# Fitting a nanobody to the strands and loops of a cupin

The site on this cupin type-2 domain-containing protein posed a problem of mixed chemistry: hydrophobic side chains lay exposed on its strands, with acidic and basic residues close by. A binder had to cover that surface while leaving the charges either paired or solvated. All structures and binding changes described here were computed, not observed.

Target sequence: MAGLNEHGHGTWDGIEREVLTPRIERQVVNGDALMMAKLFMKKGAFVATHSHPNEQFTVILSGRLLFRYGERLEHEAEVGPGGILHLPANLPHNALCLEDAVDLDIFTPPRSDWLEPGGNRYFEREPAEPARG

Starting nanobody: QVQLQESGGGLVQPGGSLRLSCAASGRLSKNPFYSWFRQAPGKEREFVAVALPGKGRTFYADSVQGRFTVSRDDAKNTVYLQMNSLKPEDTAVYYCAIYDDDPGDDSGEYWGQGTQVTVSS

Here is the predicted structure of the unmutated complex.
Amino acid sequence: MAGLNEHGHGTWDGIEREVLTPRIERQVVNGDALMMAKLFMKKGAFVATHSHPNEQFTVILSGRLLFRYGERLEHEAEVGPGGILHLPANLPHNALCLEDAVDLDIFTPPRSDWLEPGGNRYFEREPAEPARG
Amino acid sequence: QVQLQESGGGLVQPGGSLRLSCAASGRLSKNPFYSWFRQAPGKEREFVAVALPGKGRTFYADSVQGRFTVSRDDAKNTVYLQMNSLKPEDTAVYYCAIYDDDPGDDSGEYWGQGTQVTVSS
């Protein structure tokens, strides 16, 4: 059950848990104007610097993440359980998992880029050697 | 176009030490993260250590805490992993990785080819 249509209730246990990398998994719940996502991250997981037009709030449910954010990544915050991070639209940010973590991300509008080719490119990847160049 | 070259792997007896190096070439931002990962045969790649930029901190997997030390030399674009008190379970291919953290448009994840570390009597 990917989302709650129109109105209703459910539990996160009923939401598909998508494996993005060996260290990062994701569950997504979509509404019309909002998206909620739970990310499950193992220690050492890294979400590379990116930005998106979606405004974001992140709540740390367990574990600890190091966020760097700002136009020059000039801000740094180590956020643990109960902590909240607000990322305005288009603000560059990244995340490093310091302790196995679960965070809750809230976006408006929903992240449509996650459905596009390459939209998950900033999550940790397998080793690769560029041919060129 | 960042290229990474690990070196320093080899065969060592239990209790011994090795120092791995990873030199980056090409265009880097001023704020990369340097990380070490390892992969033993038949196992998934696992995190070992990370060195944050600037006055950044280091973080380690529990299995290597107290035995391994990561350091960086920003002038040489090089990260090091000092491995002490080596155990057979440390046997793996060790990879360095750089997360090039330039908000302009050059954020990238770059990996080395790996260097074999074998701990055996």
């Amino acid at each position: 059950m990917a989302g709650l249509n129109e109105h209703g209730h459910g539990t996160w246990d009923g939401i598909e848990r998508e494996v993005l990398t060996p260290r990062i998994e994701r569950q997504v719940v979509n509404g019309d104007a909002l998206m909620m996502a739970k990310l499950f991250m193992k220690k050492g997981a890294f979400v590379a610097t990116h930005s998106h037009p979606n405004e974001q709030f992140t709540v740390i449910l367990s574990g600890r993440l190091l966020f760097r954010y700002g136009e020059r990544l000039e801000h740094e915050a180590e956020v643990g359980p109960g902590g909240i991070l607000h990322l305005p639209a288009n603000l560059p940010h990244n995340a490093l998992c310091l302790e196995d973590a679960v965070d809750l991300d809230i976006f408006t509008p929903p992240r449509s880029d996650w459905l596009e080719p390459g939209g998950n490119r900033y999550f940790e990847r397998e080793p690769a050697e560029p041919a060129r160049g | 176009q960042v290229q990474l070259q690990e070196s320093g792997g080899g065969l060592v007896q239990p209790g011994g030490s090795l120092r791995l190096s990873c030199a980056a070439s090409g265009r880097l931002s001023k704020n990369p993260f340097y990380s070490w990962f390892r992969q033993a045969p038949g196992k998934e790649r696992e995190f070992v250590a990370v060195a944050l930029p600037g006055k950044g901190r280091t973080f380690y997997a529990d299995s290597v805490q107290g035995r391994f030390t990561v350091s960086r030399d920003d002038a040489k674009n090089t990260v090091y992993l000092q491995m002490n008190s080596l155990k057979p379970e440390d046997t793996a291919v060790y990879y360095c990785a750089i997360y090039d953290d330039d908000p302009g448009d050059d954020s990238g994840e770059y990996w080395g080819q790996g260097t074999q570390v074998t701990v055996s009597s």

Numbering runs sequentially along each chain, without an antibody scheme. Each trial made substitutions in the parent, the best nanobody up to that point.

## CDR2, CDR3 and the charged rim

The first trial was Pro53Arg/Arg57Trp/Ser107Asn. The binder's Arg57 formed salt bridges with target Glu76 and Glu78, while Pro53 and Ser107 grazed target Arg68 and Thr49, respectively. Predicted binding was far weaker than the parent's. No reliable pose emerged, though losing the partner of those glutamates may have contributed.

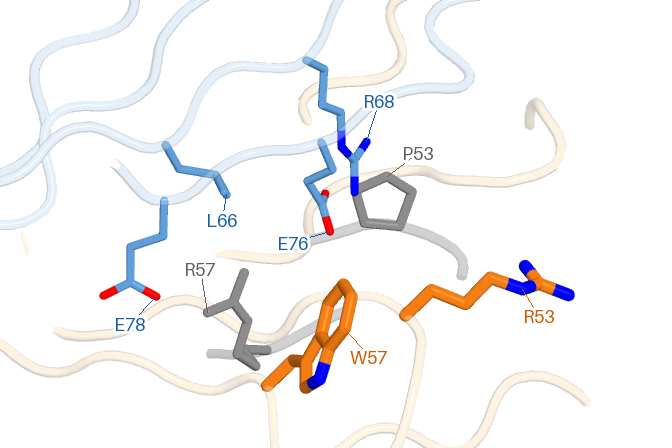
Arg57Trp and Pro53Arg near target Arg68, Glu76 and Glu78, with old side chains gray, new ones orange and target residues blue. The close-ups each come from a single predicted structure, whose polar contacts are dashed; some don't hold up in repeat predictions, and the text doesn't count them.

Arg57His/Tyr99Trp/Ser107Gly changed the same arginine and serine, along with a tyrosine resting on target Phe46. In the model, binding appeared greatly diminished. The complex could not be placed with confidence, so lost charge pairing and crowding by the indole both remained possible explanations.

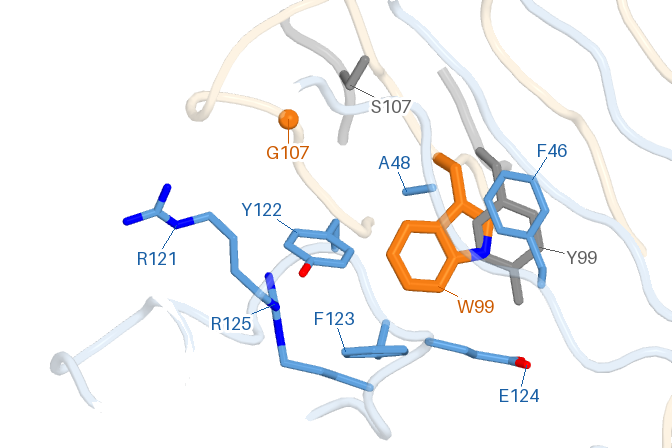
Tyr99Trp and Ser107Gly with target Phe46, Ala48 and Arg125.

In Asn31Glu/Asp101Glu/Ser107His, the best-connected residue replaced was Asp101, which hydrogen-bonded to target Thr49 and Asn94, paired with Arg68 and lay against Leu73. The binder's Asn31 and Ser107 only brushed the target. The prediction placed this variant level with the parent, which was kept. Glu31 now paired with target Arg68, Glu101 retained only the bond to target Thr49, and His107 grazed target Arg125. Gain and loss may have cancelled.

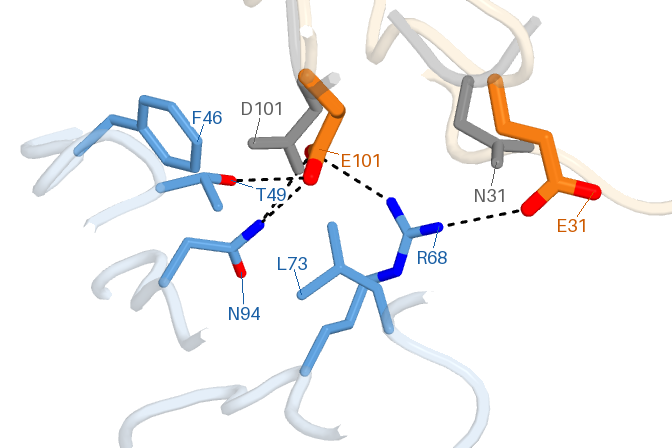
Asp101Glu and Asn31Glu around target Thr49, Arg68 and Asn94.

## CDR1 and the hydrophobic patch

Phe33Leu replaced a ring that sat against target Phe46. Computationally, the variant looked like a better binder and became the parent. Leucine kept that contact, while the binder's Trp111 left target Pro127. The contacts did not explain the gain, but an aromatic ring was evidently dispensable here.

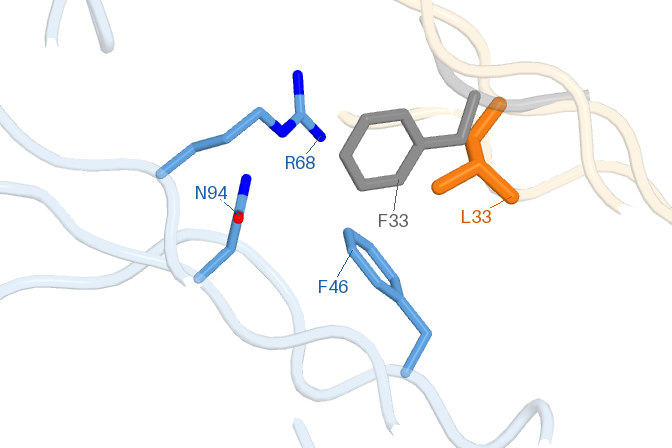
Phe33Leu beside target Phe46, Arg68 and Asn94.

Leu33Tyr/Asp102Leu/Ser107Gly changed that leucine, an aspartate with no lasting partner, and a serine now skimming target Arg125. Binding was predicted to improve, and all three substitutions were carried forward. The pose shifted, with Tyr33 spanning target Phe46, Arg68 and Leu96. Leu102 found no steady partner, and Gly107 lay lightly on target Ala48 and Thr49. The tyrosine's broader coverage may have helped, although its contribution was not isolated.

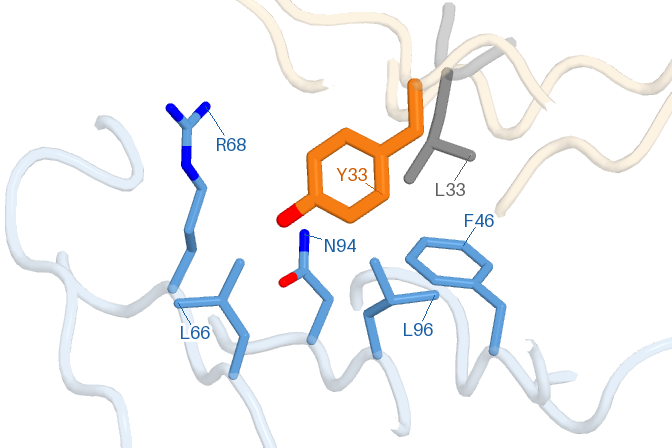
Leu33Tyr among target Phe46, Arg68 and Leu96.

## CDR3 and its neighbours over the strands

Asn31Ala/Tyr99Gly/Gly108Ala came next. Tyr99 covered target Phe46 and Leu96 and hydrogen-bonded to the backbone of target Gly44; Asn31 grazed target Arg68, and Gly108 had no stable contact. Computed binding was far weaker than the parent's, with no dependable pose. Removing the ring plausibly left hydrophobic surface uncovered, though the alanines could also have mattered.

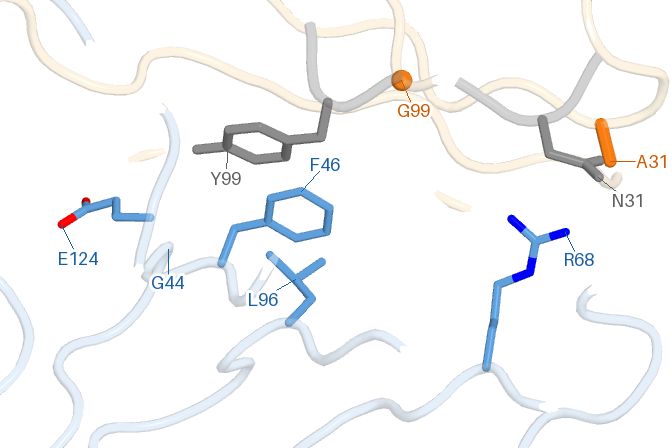
Tyr99Gly and Asn31Ala with target Gly44, Phe46, Arg68 and Leu96.

Pro103Val altered a residue that by then made no persistent contact. Modelled binding appeared sharply diminished. Valine found no partner either, but the pose moved: the binder's Trp111 lost target Glu126, and its Arg45 met target Pro127. Proline restricts the backbone, so it may have been holding CDR3 in shape.

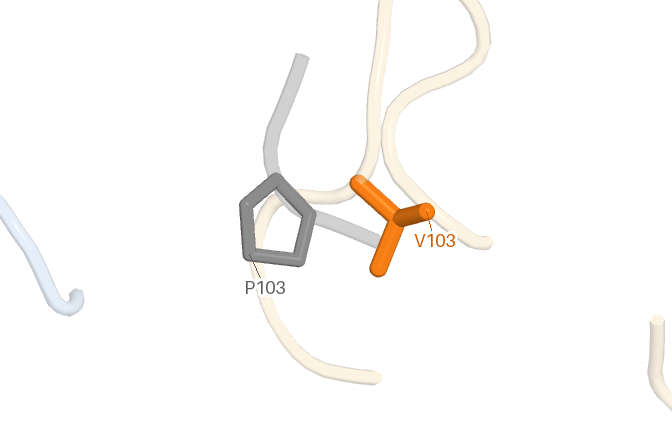
Pro103Val, with no target residue near enough to draw.

Tyr33Leu/Tyr99Gly/Asp101Ser replaced both tyrosines over target Phe46 and Leu96, plus an aspartate now only brushing target Leu73 and Asn94. The calculation put it far below the parent. Leu33 scarcely reached the target and Gly99 had no steady contact, although Ser101 gained a backbone hydrogen bond with target Thr49. Since leucine had served earlier, the likely trouble was stripping so much from the patch at once.

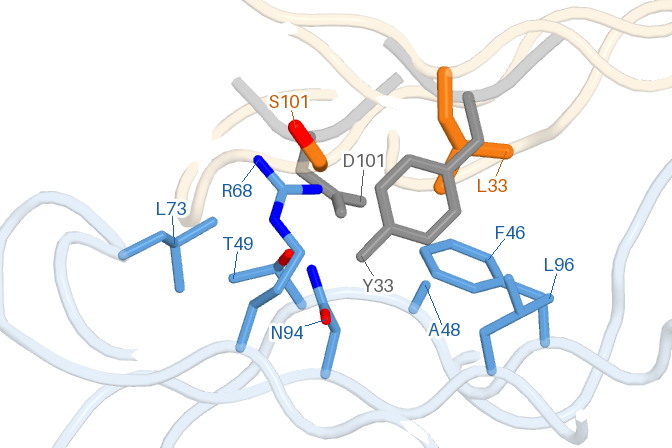
Tyr33Leu and Asp101Ser near target Phe46, Thr49 and Arg68.

Leu52Asn/Tyr99Pro/Asp106Gly changed a leucine lying on target Leu66, the tyrosine over target Phe46, and an aspartate paired with target Arg121. In the model it looked like a much worse binder, and no convincing pose was found. Lost packing, lost charge pairing and a distorted loop were all plausible causes.

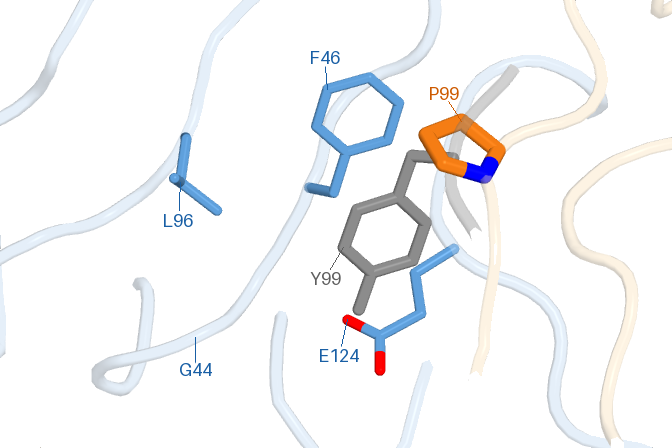
Tyr99Pro laid onto the parent's pose, by target Gly44, Phe46 and Leu96.

Tyr33Phe/Asp101Ser/Asp106Gln removed the hydroxyl from the ring on the patch and replaced the aspartates near target Leu73 and Arg121. Binding was predicted to be essentially untouched, and the parent stayed. Phe33 lay against target Leu66, Arg68 and Leu96, Ser101 made only glancing contacts, and Gln106 had no steady partner. Neither the hydroxyl nor that salt bridge seemed essential.

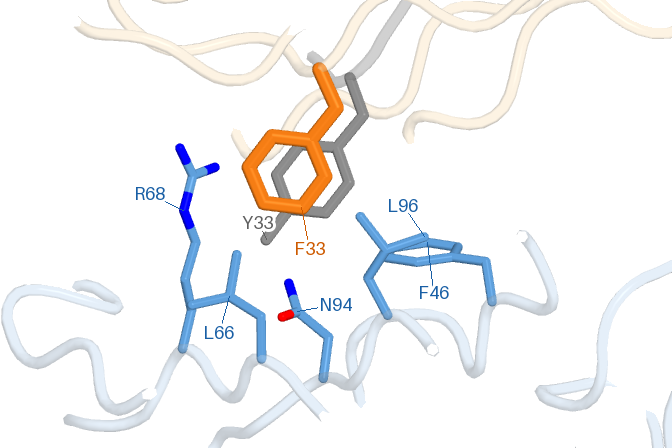
Tyr33Phe among target Leu66, Arg68 and Leu96.

Tyr99Gln/Asp101Glu/Asp105Val replaced the tyrosine on target Phe46 and Leu96, the lightly engaged Asp101, and an aspartate without a regular partner. Predicted binding was weaker than the parent's. Gln99 kept only target Phe46, Glu101 leaned on target Leu73, and the binder's Trp111 lost target Glu126. A polar amide was probably a poorer cover for the patch.

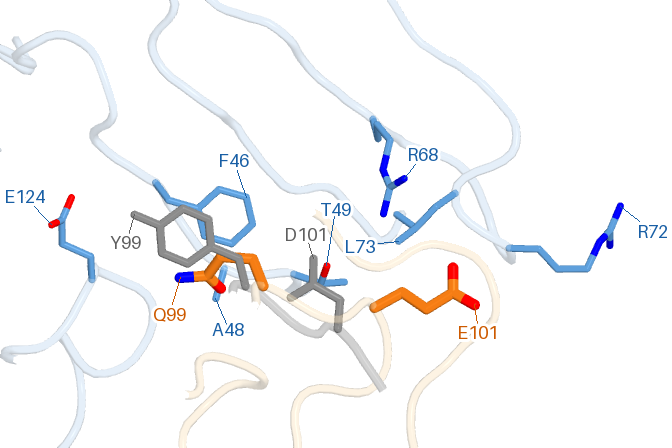
Asp101Glu and Tyr99Gln with target Phe46 and Leu73.

## CDR1 around target Arg68

Tyr33Val/Asp106Leu/Gly108Phe changed the ring spanning target Phe46, Arg68 and Leu96, the partner of target Arg121, and an unengaged glycine. Computed binding appeared greatly diminished. In a shifted pose, Val33 hardly reached target Arg68 and Leu96, Leu106 rested on target Arg121, and Phe108 grazed target Arg125. Valine may have been too short, though it was not tested alone.

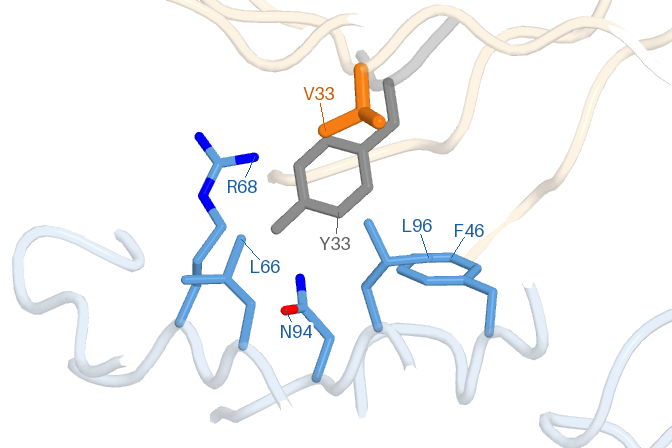
Tyr33Val near target Phe46, Arg68 and Leu96.

Tyr33Asp/Arg57Gly/Gly107Ser replaced the same ring, the arginine paired with target Glu78, and the glycine skimming target Ala48 and Thr49. The prediction placed it far below the parent, without a trustworthy pose. A carboxylate on the hydrophobic patch and a missing salt bridge could each have been costly.

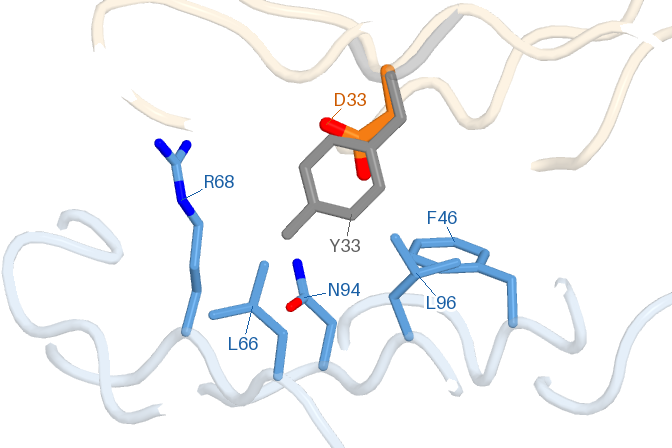
Tyr33Asp laid onto the parent's pose, by target Phe46, Arg68 and Leu96.

Tyr33His changed only that ring on the patch. The modelled variant looked like a far worse binder, and its position on the target was uncertain. Aromaticity was apparently insufficient: imidazole is more polar than the leucine, phenylalanine and tyrosine side chains accepted here.

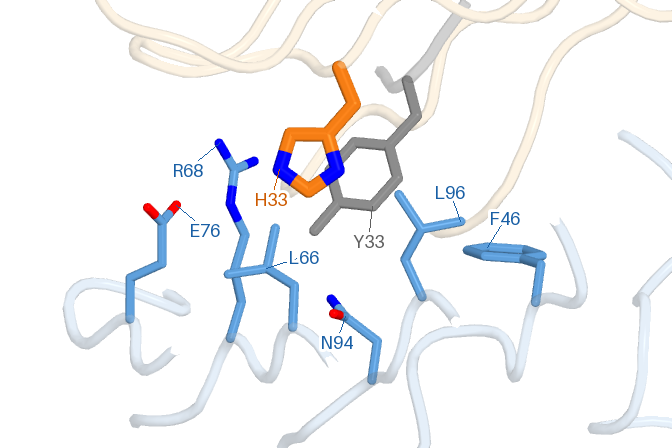
Tyr33His beside target Phe46, Leu66, Arg68 and Leu96.

Asn31Arg lengthened a residue that just reached target Arg68. Binding was expected to improve, and this variant became the parent. Arg31 lay along target Arg68, made a backbone hydrogen bond with it, and hydrogen-bonded to the backbone of target Leu73. Arginines can pack together despite their like charges, and here packing and hydrogen bonding presumably outweighed the repulsion.

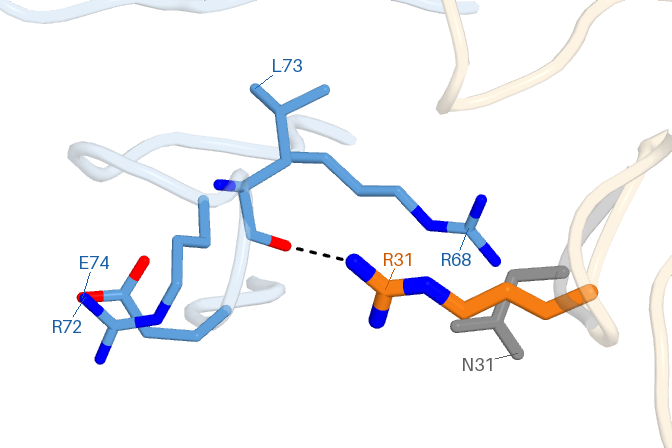
Asn31Arg near target Arg68 and Leu73, with the old binder laid onto the new pose.

## CDR3 around target Phe46

Arg31Asn/Tyr99Arg/Glu109Leu reversed that substitution and replaced both the tyrosine on target Phe46 and Leu96 and a glutamate hydrogen-bonded to the backbone of target Arg125. Predicted binding was far weaker than the parent's. The pose moved and Asn31 lost contact, while Arg99 lay on target Phe46 and Leu109 on target Glu124 and Arg125. Giving up Arg31 and charging the patch probably both contributed.

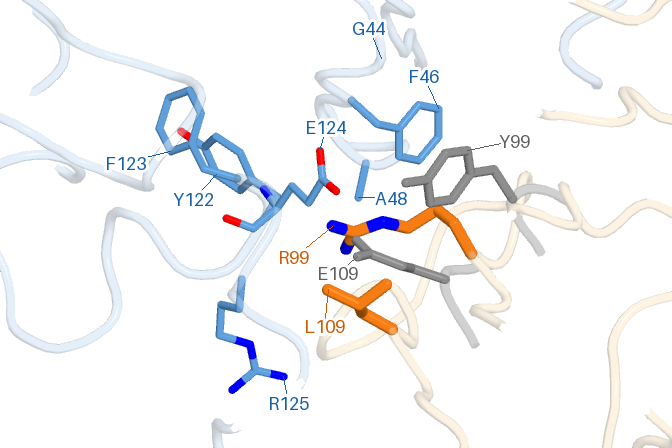
Tyr99Arg and Glu109Leu with target Phe46, Glu124 and Arg125.

Tyr99Asp changed that tyrosine alone. In the calculation, binding appeared severely diminished. Asp99 still touched target Phe46 and gained hydrogen bonds to target Thr49 and Asn94, while the binder's Asp101 no longer lay against target Arg68. The new bonds likely failed to repay the cost of taking a carboxylate out of water.

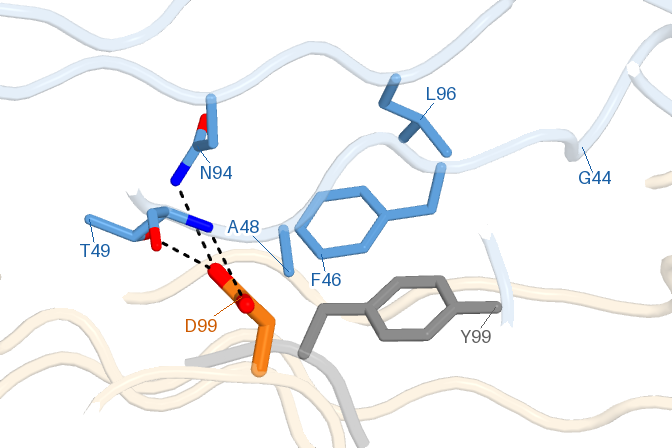
Tyr99Asp among target Phe46, Thr49 and Asn94.

Phe59Thr/Tyr99Met/Glu109Val replaced a phenylalanine on target Leu98, the same tyrosine, and the glutamate at target Arg125. The prediction placed it above the parent, and it was kept. Thr59 met target Lys43, Met99 lay on target Phe46 and Asn94, and Val109 covered target Phe46 and Ala48. Elsewhere, the binder's Phe37 reached target Phe46, its Val50 met target Leu96, and its Gly107 bonded backbone to backbone with target Thr49. A fuller nonpolar enclosure of target Phe46 may explain the gain, but no single substitution could be credited.

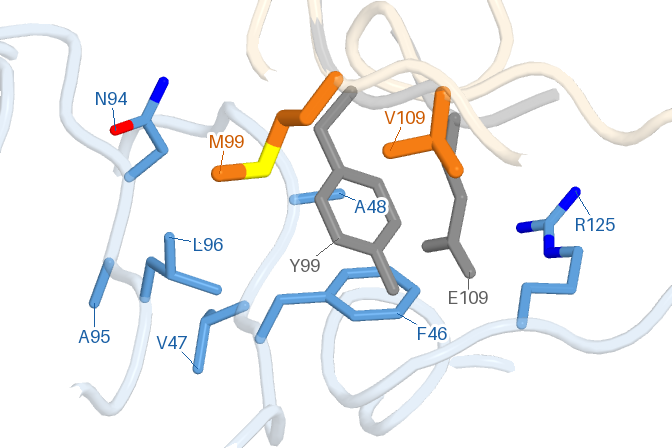
Tyr99Met and Glu109Val around target Phe46, Ala48 and Asn94.

## The whole interface

This last variant was the best overall, predicted to bind far better than the start, with a confidently modelled interface. It carried Asn31Arg/Phe33Tyr/Phe59Thr/Tyr99Met/Asp102Leu/Ser107Gly/Glu109Val.

Final nanobody: QVQLQESGGGLVQPGGSLRLSCAASGRLSKRPYYSWFRQAPGKEREFVAVALPGKGRTTYADSVQGRFTVSRDDAKNTVYLQMNSLKPEDTAVYYCAIMDDLPGDDGGVYWGQGTQVTVSS

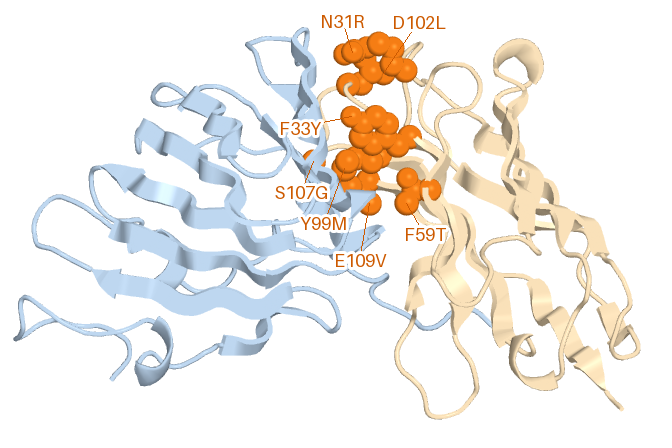
The final complex, with the target pale blue, the binder pale orange and side chains changed from the start as orange spheres.

The predictions favored a largely nonpolar cover over target Phe46, Leu66 and Leu96. On the binder, that meant leucine, phenylalanine or tyrosine at position 33 and tyrosine or methionine at 99, the latter tested only alongside Thr59 and Val109. The binder's Phe37, Val50, Leu52 and Trp111 completed the cover.

At the rim, they favored Arg31 against target Arg68 and Leu73. The best design also paired binder Arg57 with target Glu76 and Glu78, and binder Asp62, Asp101 and Asp106 with target Lys43, Arg68 and Arg125, respectively. Asp101 and Asp106 seemed replaceable in earlier parents, whereas every variant lacking Arg57 fared far worse, though always with other substitutions present.

The predictions argued against small, charged or strongly polar side chains at binder positions 33 and 99, even where they added hydrogen bonds. They also favored keeping the binder's Pro103, which seemed to matter even when it made no steady contact with the target.